Binder swaps across a mixed oily and charged face of a haloarchaeal MarR family protein

The target is a MarR family protein from Halobacteria, a member of a family best known for DNA-binding transcription regulators. The site poses a mixed chemical problem. Oily and aromatic side chains lie close to charged groups of both signs, so a binder has to cover the greasy surface without leaving charges unpaired or facing their like. The binder is a 93-residue helical minibinder. Every structure and every binding effect described here comes from a model's prediction, and none is an experimental finding.

Target sequence: MTNEKHEPSEHEERVLEVLKEGRTSADQPWGYTTPSRVAERFNLPRQRVNEAINRLTAAGWIKQVEENDTLIRGLYIFVDDPREN

Starting binder sequence: SSEERIAELVERIVRDVRRMRRDGEDDERIILRVIALIRRSIEEHDVSESTIIKIIREVYERLGFSDDIYERIRKLLIYLWKDLEYDKEREEQ

The two are predicted to dock like this:
């Protein structure tokens, strides 16, 4: 379920920027990203990236990737940005 | 031993991928299985970056992944390893 009232922070917007490039980004295989990739790309403190990812995940705008119903910890993919509807 | 554990992981990966190919599974699902198996090993056995590269190379050579698929798997696994290293350093503070 996506929280349509969530208002992304500046760091959350950067996480979304990476994920919205989708499967075409050379640095984002199959549309997946990690906290380390985002932090490296924007030279951001890992703690701030982790917090942003946690907030976006809790809002349902991104999610952790699963393999065979098991989470692959640290791997994320874009779900939806309800502001774009 | 460490070498024996690595060989068993590689054999497991090769076996699973060959089975998934026979079952007609697409490349993305196959790659996620490879990533999941290696990531679990990194977490359970504190596998080094150089060991991760060795595992991916052996899998690549035995399964004939394209250079593009090899590079994509390697890139994702190294970033996941960096995340694990960050978490370990935080726990030590």
């Amino acid at each position: 379920m996506t929280n349509e009232k969530h208002e992304p922070s500046e760091h959350e917007e950067r996480v979304l920027e990476v994920l919205k490039e989708g499967r075409t980004s050379a640095d984002q295989p199959w549309g997946y990203t990690t906290p380390s990739r985002v932090a490296e790309r924007f030279n951001l403190p890992r703690q701030r990236v982790n917090e942003a990812i946690n907030r976006l995940t809790a809002a349902g705008w991104i999610k952790q990737v699963e393999e065979n119903d098991t989470l692959i910890r640290g791997l994320y993919i874009f779900v939806d940005d309800p502001r774009e509807n | 031993s460490s070498e024996e554990r690595i060989a068993e992981l590689v054999e497991r990966i090769v076996r699973d991928v060959r089975r998934m190919r026979r079952d007609g599974e697409d490349d993305e699902r196959i790659i996620l299985r490879v990533i999941a198996l290696i990531r679990r090993s990194i977490e359970e056995h504190d596998v080094s970056e150089s060991t991760i590269i060795k595992i991916i190379r052996e899998v690549y050579e035995r399964l004939g992944f394209s250079d593009d698929i090899y590079e994509r798997i390697r890139k994702l696994l190294i970033y996941l390893w960096k995340d694990l290293e960050y978490d370990k350093e935080r726990e030590e503070q």

On the target, P29, W30, Y32, I72 and L75 supply much of the nonpolar surface, while D27, E40 and E67 carry negative charge and R37, R46 and R73 positive charge. The binder meets them with two helices, helix 2 (residues 28 to 43 at the interface) and helix 4 (residues 72 to 87). The starting binder is the first working design.

The first variant carries the swaps R33Y, R39T and Y86S, and its predicted affinity falls sharply. In the working design, binder R33 forms a salt bridge with target E67, R39 hydrogen-bonds to the backbone of R73, and Y86 lies against R46. Y33 still touches E67 but has no charge to pair with it, T39 shifts to I72, and S86 hardly reaches R46. The loss of polar and aromatic contacts together probably hurts, though the share of each swap is unknown. The working design stays as it is.

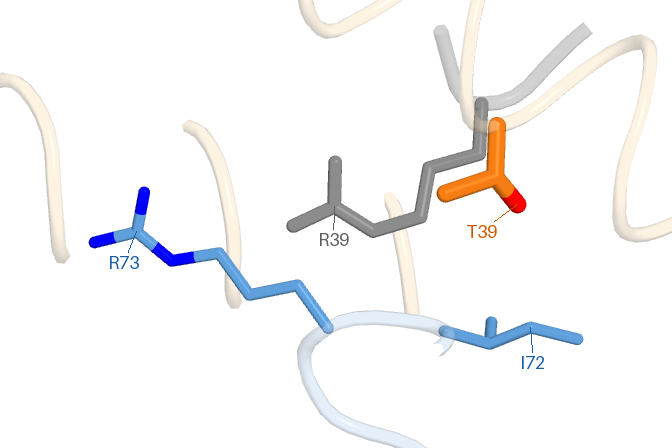
Close-up of R39T, with the old side chain gray, the new one orange and target residues I72 and R73 blue. The close-ups each come from a single predicted structure, whose polar contacts are dashed; the description keeps to bonds found in a majority of the models.

The next variant combines L32H, Y79F and K82Y. The modelled interaction becomes far weaker, and the model no longer settles on a trustworthy docked arrangement. Binder L32 had covered target Y32, V65 and E67, Y79 had lain over T34, S36, R37 and E40 with a hydrogen bond to E40, and K82 had paired with E40. A likely factor is that histidine is more polar than leucine and suits the oily part of this pocket less well. The working design is retained.

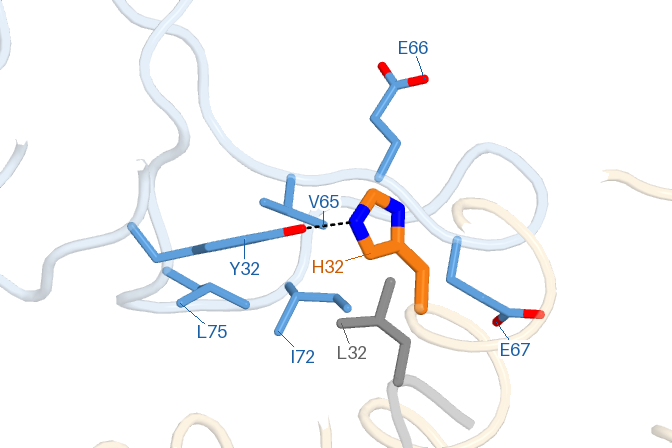
Close-up of L32H beside target residues Y32, V65, E67 and I72.

A variant with E28K and Y79L follows, and its modelled interface deteriorates. Binder E28 gives up a salt bridge with target R23 and a hydrogen bond to Y32, and K28 rests on W30 instead. At position 79, leucine makes only slight contact where tyrosine had covered T34, S36, R37 and E40, and the neighbouring salt bridge from K82 to E40 also disappears. Leucine's smaller, nonpolar side chain may be a poor match for this polar patch, but E28K could be equally to blame. Neither swap is kept.

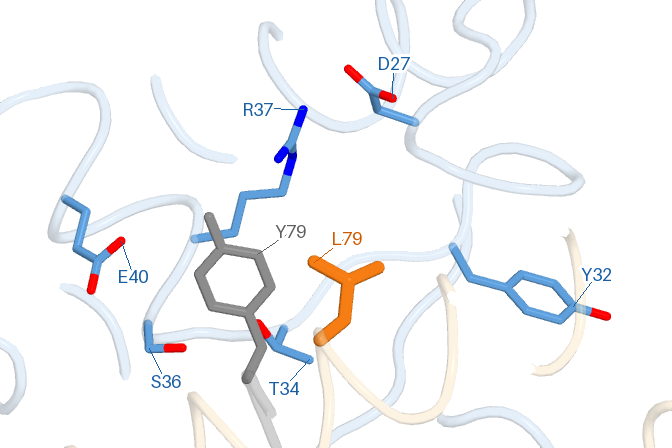
Close-up of Y79L beside target residues T34, S36, R37 and E40.

L32Y and K82Y make up the next variant, for which predicted affinity is much lower. Again no dependable arrangement emerges, so there are no new contacts to compare. The old ones are clear: binder L32 against target Y32, V65 and E67, and K82 paired with E40. Tyrosine is bulkier than leucine and may not fit at 32, while at 82 it cannot replace lysine's positive charge. The working design does not change.

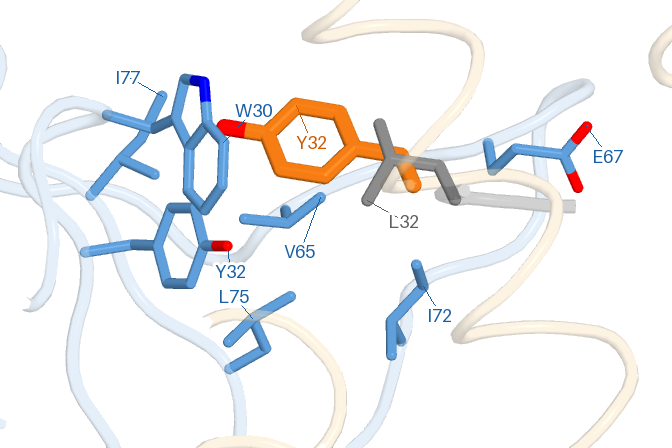
Close-up of L32Y beside target residues Y32, V65, E67 and I72.

Next come R33L, R72Q and D83V together. Predicted affinity drops steeply, once more without a dependable arrangement. Binder R33 had paired with target E67, and R72 had covered P29 and W30. D83 had hydrogen-bonded to S36 and formed a salt bridge with R46. Two of the three swaps replace a charged partner with an oily side chain, which plausibly leaves E67 and R46 unsatisfied. The variant is set aside.

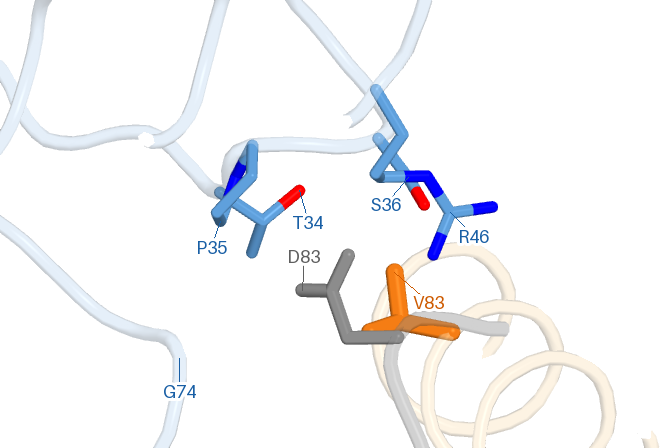
Close-up of D83V beside target residues P35, S36 and R46.

The variant with V10I, R39S and L76M leaves predicted affinity about where it was. Binder V10 has no steady target contact before or after. S39 loses the hydrogen bond to the backbone of R73 and scarcely reaches I72, while E43 now also lies against R73. M76 moves from target P29 to L75, one nonpolar neighbour for another. That even exchange may help explain the flat result. None of the three swaps is carried forward.

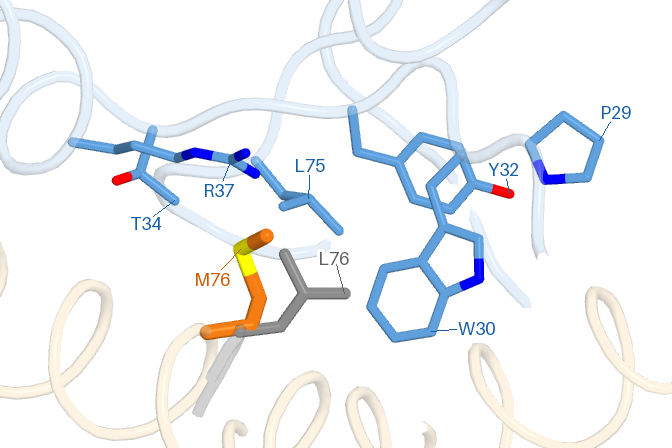
Close-up of L76M beside target residues P29 and L75.

Y79E and D87E form the next variant, and here predicted affinity rises. Binder Y79 had lain over target T34, S36, R37 and E40, with a hydrogen bond to E40. E79 keeps the first three contacts, adds a hydrogen bond to T34 and one from its own backbone to S36, and forms a salt bridge with R37. E87 exchanges D87's salt bridge with R73 for a hydrogen bond to N50. A negative charge facing R37 is a reasonable explanation, although the two swaps are not separated. Both are carried forward in the new working design.

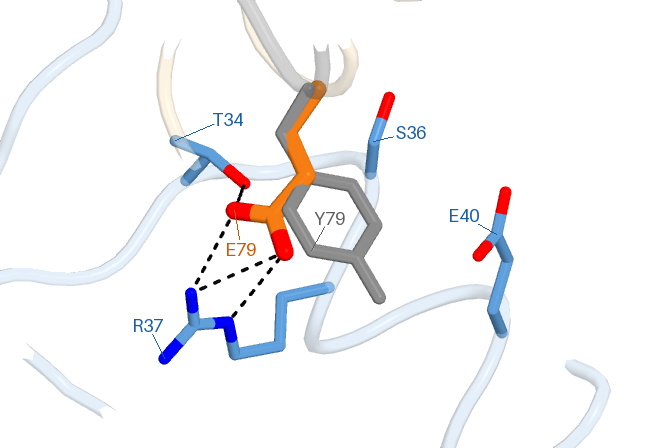
Close-up of Y79E beside target residues T34, S36, R37 and E40.

On that background, a variant carries E43S, K75R and E79I, and its modelled interaction is far weaker. Binder S43 loses the salt bridge with target R73. R75 only grazes D27, and I79 keeps contact with T34 but loses its hydrogen bonds and the pairing with R37. Nearby, K82 no longer pairs with E40. Isoleucine cannot answer the charge on R37, which is probably part of the cost. The working design keeps E43, K75 and E79.

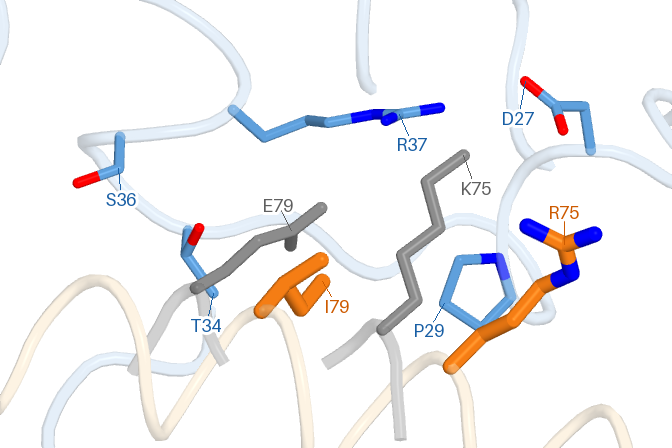
Close-up of E79I and K75R beside target residues D27, T34, S36 and R37.

I31F and L76I come next, and the modelled interface improves. Binder I31 had touched target W30 alone, whereas F31 covers both W30 and Y32. At position 76, leucine had made only faint contacts in this working design, and isoleucine now rests firmly on L75. An aromatic ring at 31 suits an aromatic surface, so this swap is a plausible contributor, but L76I may matter as well. Both become part of the working design.

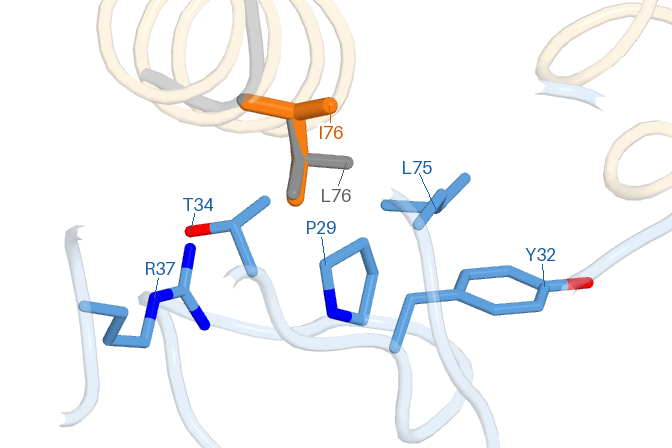
Close-up of L76I beside target residues P29, Y32 and L75.

The variant with E43K, I69L and R72K has higher predicted affinity than the working design. Binder K43 gives up the salt bridge with target R73 and makes no steady contact, while L69 touches W30 as lightly as I69 did. K72 covers both P29 and W30, where R72 had covered only P29, and I76 gains contact with P29. The fuller cover of this oily corner may outweigh the lost salt bridge. All three swaps are carried forward.

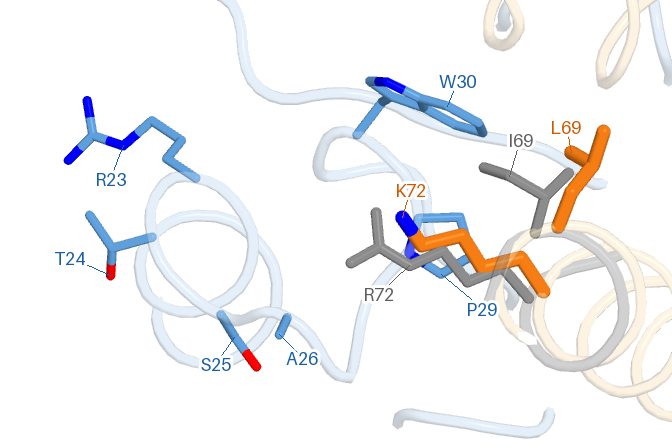
Close-up of R72K and I69L beside target residues P29 and W30.

With E79Q and R90Q, predicted affinity barely moves. Binder Q79 keeps the hydrogen bond to target T34 and the backbone hydrogen bond to S36, but loses the salt bridge with R37. R90 lies away from the target, and Q90 does too. Glutamine is polar and close in size to glutamate, so the surviving hydrogen bonds may make up for the missing charge. The working design keeps E79 and R90.

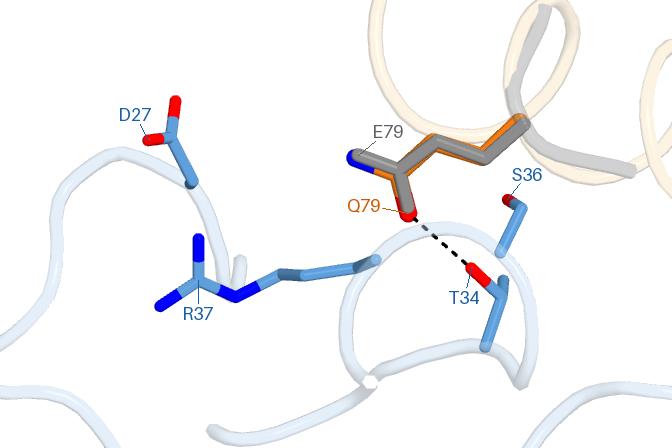
Close-up of E79Q beside target residues T34, S36 and R37.

Another variant brings together E28D, K72Y and Y86M, and predicted affinity is lower. Binder D28 keeps its hydrogen bond to target Y32 and its contact with W30 but no longer lies against Y32, as might be expected of a shorter side chain. Y72 covers P29 and W30 and adds Q28, and M86 still rests on R46. These largely preserved contacts do not fully explain the decline. The working design remains in place.

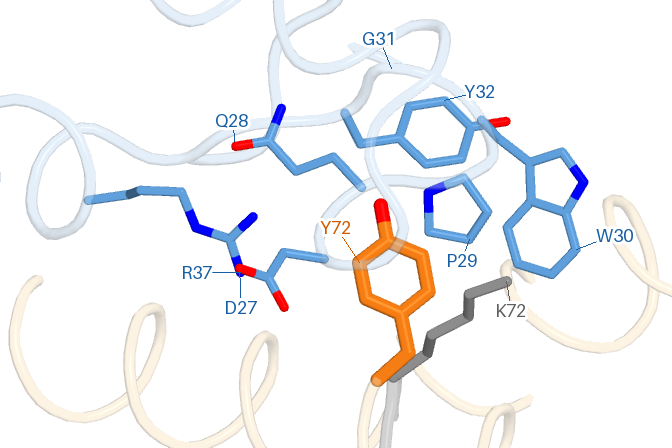
Close-up of K72Y beside target residues Q28, P29 and W30.

A36N is paired with F65L in the variant that follows, and the modelled interaction is essentially unchanged. Binder A36 touches only target I72. N36 keeps that contact and adds hydrogen bonds to E67 and T70, while position 65 lies away from the target in either form. K43 now sits near R73, two like charges that may offset some of the gain. Neither swap is kept.

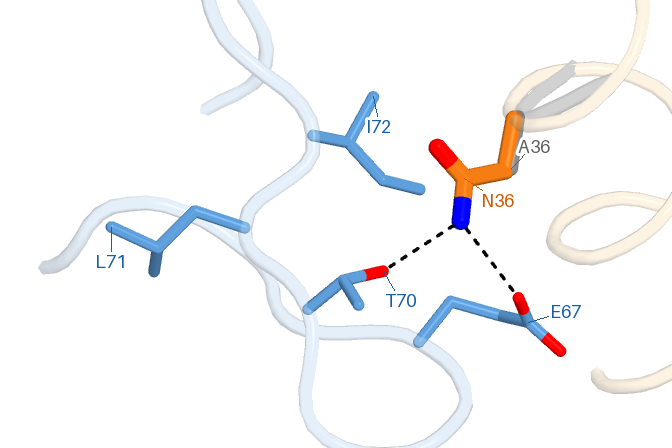
Close-up of A36N beside target residues E67, T70 and I72.

A36N returns alongside V47I, and predicted affinity again stays level. N36 makes the same new hydrogen bonds to target E67 and T70, K43 again lies near R73, and position 47 has no steady target contact with either side chain. Extra polar contacts at 36 evidently need not bring a predicted gain. The working design still carries A36 and V47.

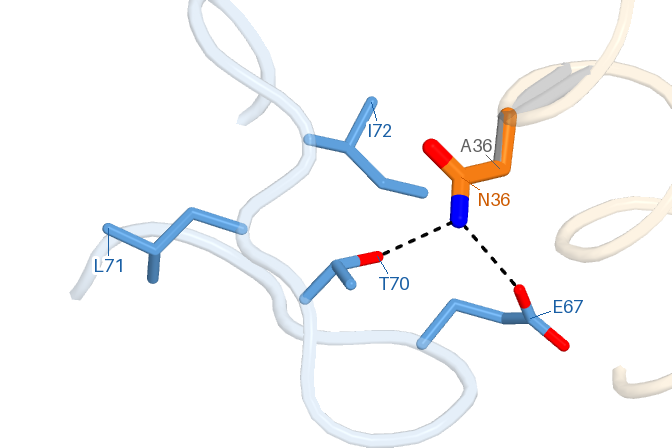
Close-up of A36N, with target residues E67, T70 and I72 shown.

In a further variant, A36N is joined by A7R, and there is no appreciable change in predicted affinity. This time N36 hydrogen-bonds to target E67 but not to T70, and it still touches I72. R7, like A7, stays clear of the target. Asparagine thus appears tolerated at 36 rather than helpful. Both alanines remain.

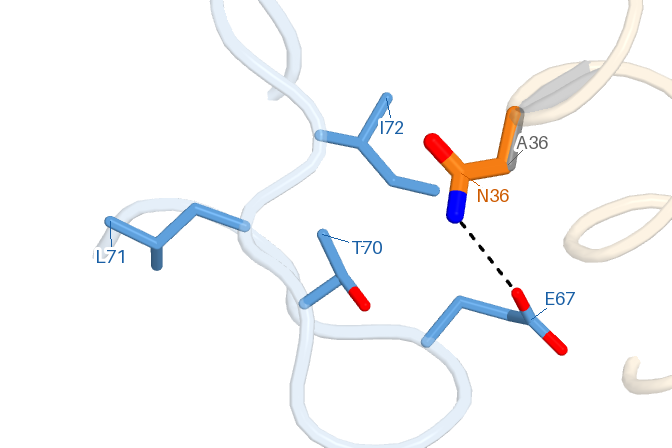
Close-up of A36N in the variant with A7R, with target residues E67, T70 and I72 shown.

The variant with F31Q and K72F is predicted to bind far more weakly. In the working design, binder F31 covers target P29, W30 and Y32, and K72 covers P29 and W30. Here the binder is modelled in a different position, and neither Q31 nor F72 holds a steady contact. Losing the aromatic ring at 31 may loosen the anchor on W30, but the shift of the whole binder prevents a residue-by-residue account. The working design stands.

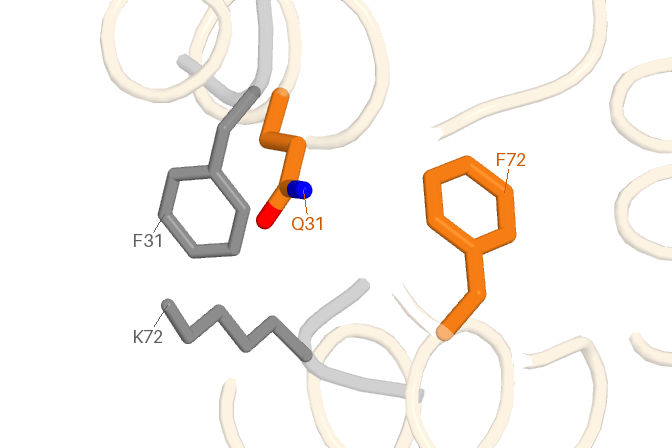
Close-up of F31Q and K72F, with the old binder laid onto the new pose and no target residue close enough to be drawn.

D27Y, L32T and L69F are tried together, and the modelled interface deteriorates severely. Binder Y27 only brushes target W30, which D27 had touched more firmly. T32 keeps E67 but loses Y32, V65 and I72, whereas F69 gains contact with W30. Threonine is smaller and more polar than leucine, so the oily pocket around 32 is probably left underfilled, and the gain at 69 does not compensate. All three swaps are dropped.

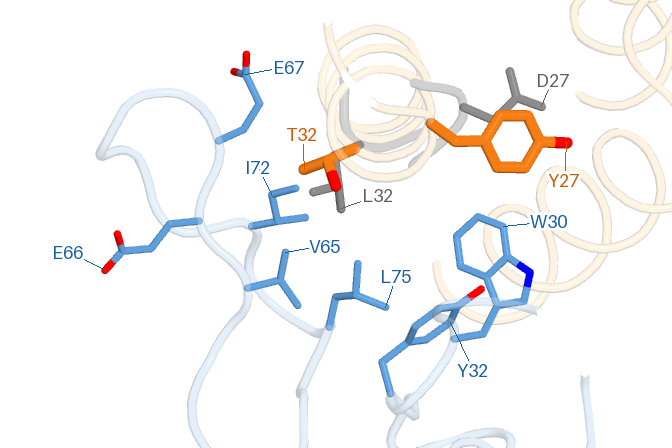
Close-up of L32T and D27Y beside target residues W30, Y32, V65, E67 and I72.

For the variant with L32I and R33F, predicted affinity is lower. Binder I32 still covers target Y32 and E67 but loses V65 and I72. F33 hardly touches E67 and cannot form R33's salt bridge with it. The missing positive charge at 33 is a likely cost, and the reduced cover from position 32 may add to it. Leucine and arginine stay in the working design.

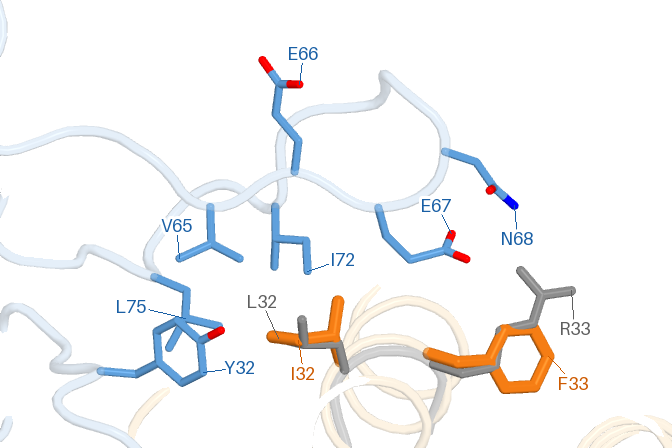
Close-up of L32I and R33F beside target residues Y32, V65, E67 and I72.

The last variant holds D27F, F31R and A36D, and its predicted affinity is far lower. Binder F27 loses its contact with target W30, and R31 keeps W30 but gives up P29 and Y32. D36 places a negative charge near E67, where repulsion is a likely penalty. R33's salt bridge with E67 is lost as well. The three effects cannot be separated, and none of the swaps is adopted.

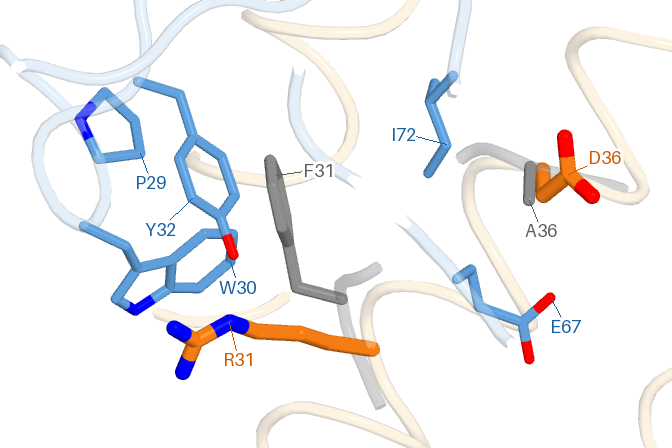
Close-up of F31R and A36D beside target residues P29, W30, Y32, E67 and I72.

The best design is therefore the working design that emerged with E43K, I69L and R72K. It differs from the starting binder by those swaps together with I31F, L76I, Y79E and D87E, and its predicted affinity is far higher than the starting binder's.

Final binder sequence: SSEERIAELVERIVRDVRRMRRDGEDDERIFLRVIALIRRSIKEHDVSESTIIKIIREVYERLGFSDDLYEKIRKILIELWKDLEYEKEREEQ

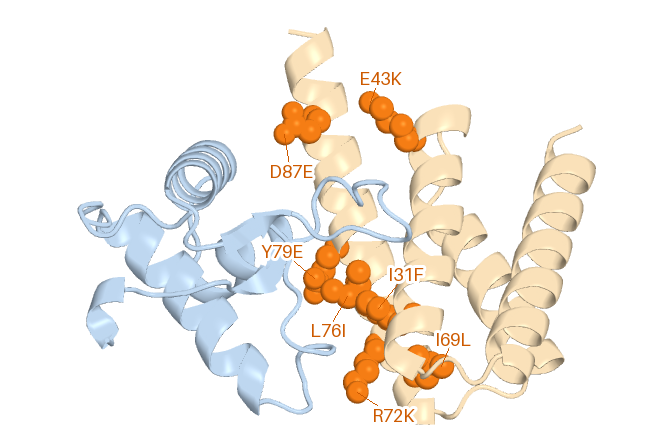
The whole final complex, with the target pale blue, the binder pale orange and the side chains that differ from the start shown as orange spheres.

Taken together, the predictions favor a binder that covers the target's oily patch and answers the charges around it. On helix 2, position 31 calls for a broad nonpolar side chain against P29, W30 and Y32. Phenylalanine appears in an improved variant, while glutamine and arginine appear in much weaker ones. Position 32 favors leucine against Y32, V65 and I72, since every variant with histidine, tyrosine, threonine or isoleucine there does worse, always with other swaps present. Position 33 favors arginine opposite E67, with the same caution about tyrosine, leucine and phenylalanine. Position 36 accepts alanine or asparagine, but aspartate near E67 is best avoided.

On helix 4, position 72 does best with lysine over P29 and W30, and position 76 accepts several nonpolar side chains near P29 and L75. Position 79 favors a polar side chain that can hydrogen-bond to T34, either glutamate or glutamine, over leucine, phenylalanine or isoleucine. Keeping K82 opposite E40 and D83 beside S36 and R46 is also prudent, although their replacements were never tested alone. Not every salt bridge is essential: the one from E43 to R73 is absent from the best design. What the predictions most consistently disfavor is a polar side chain at 31 or 32, an oily one at 33 or 79, and a charge placed beside its like.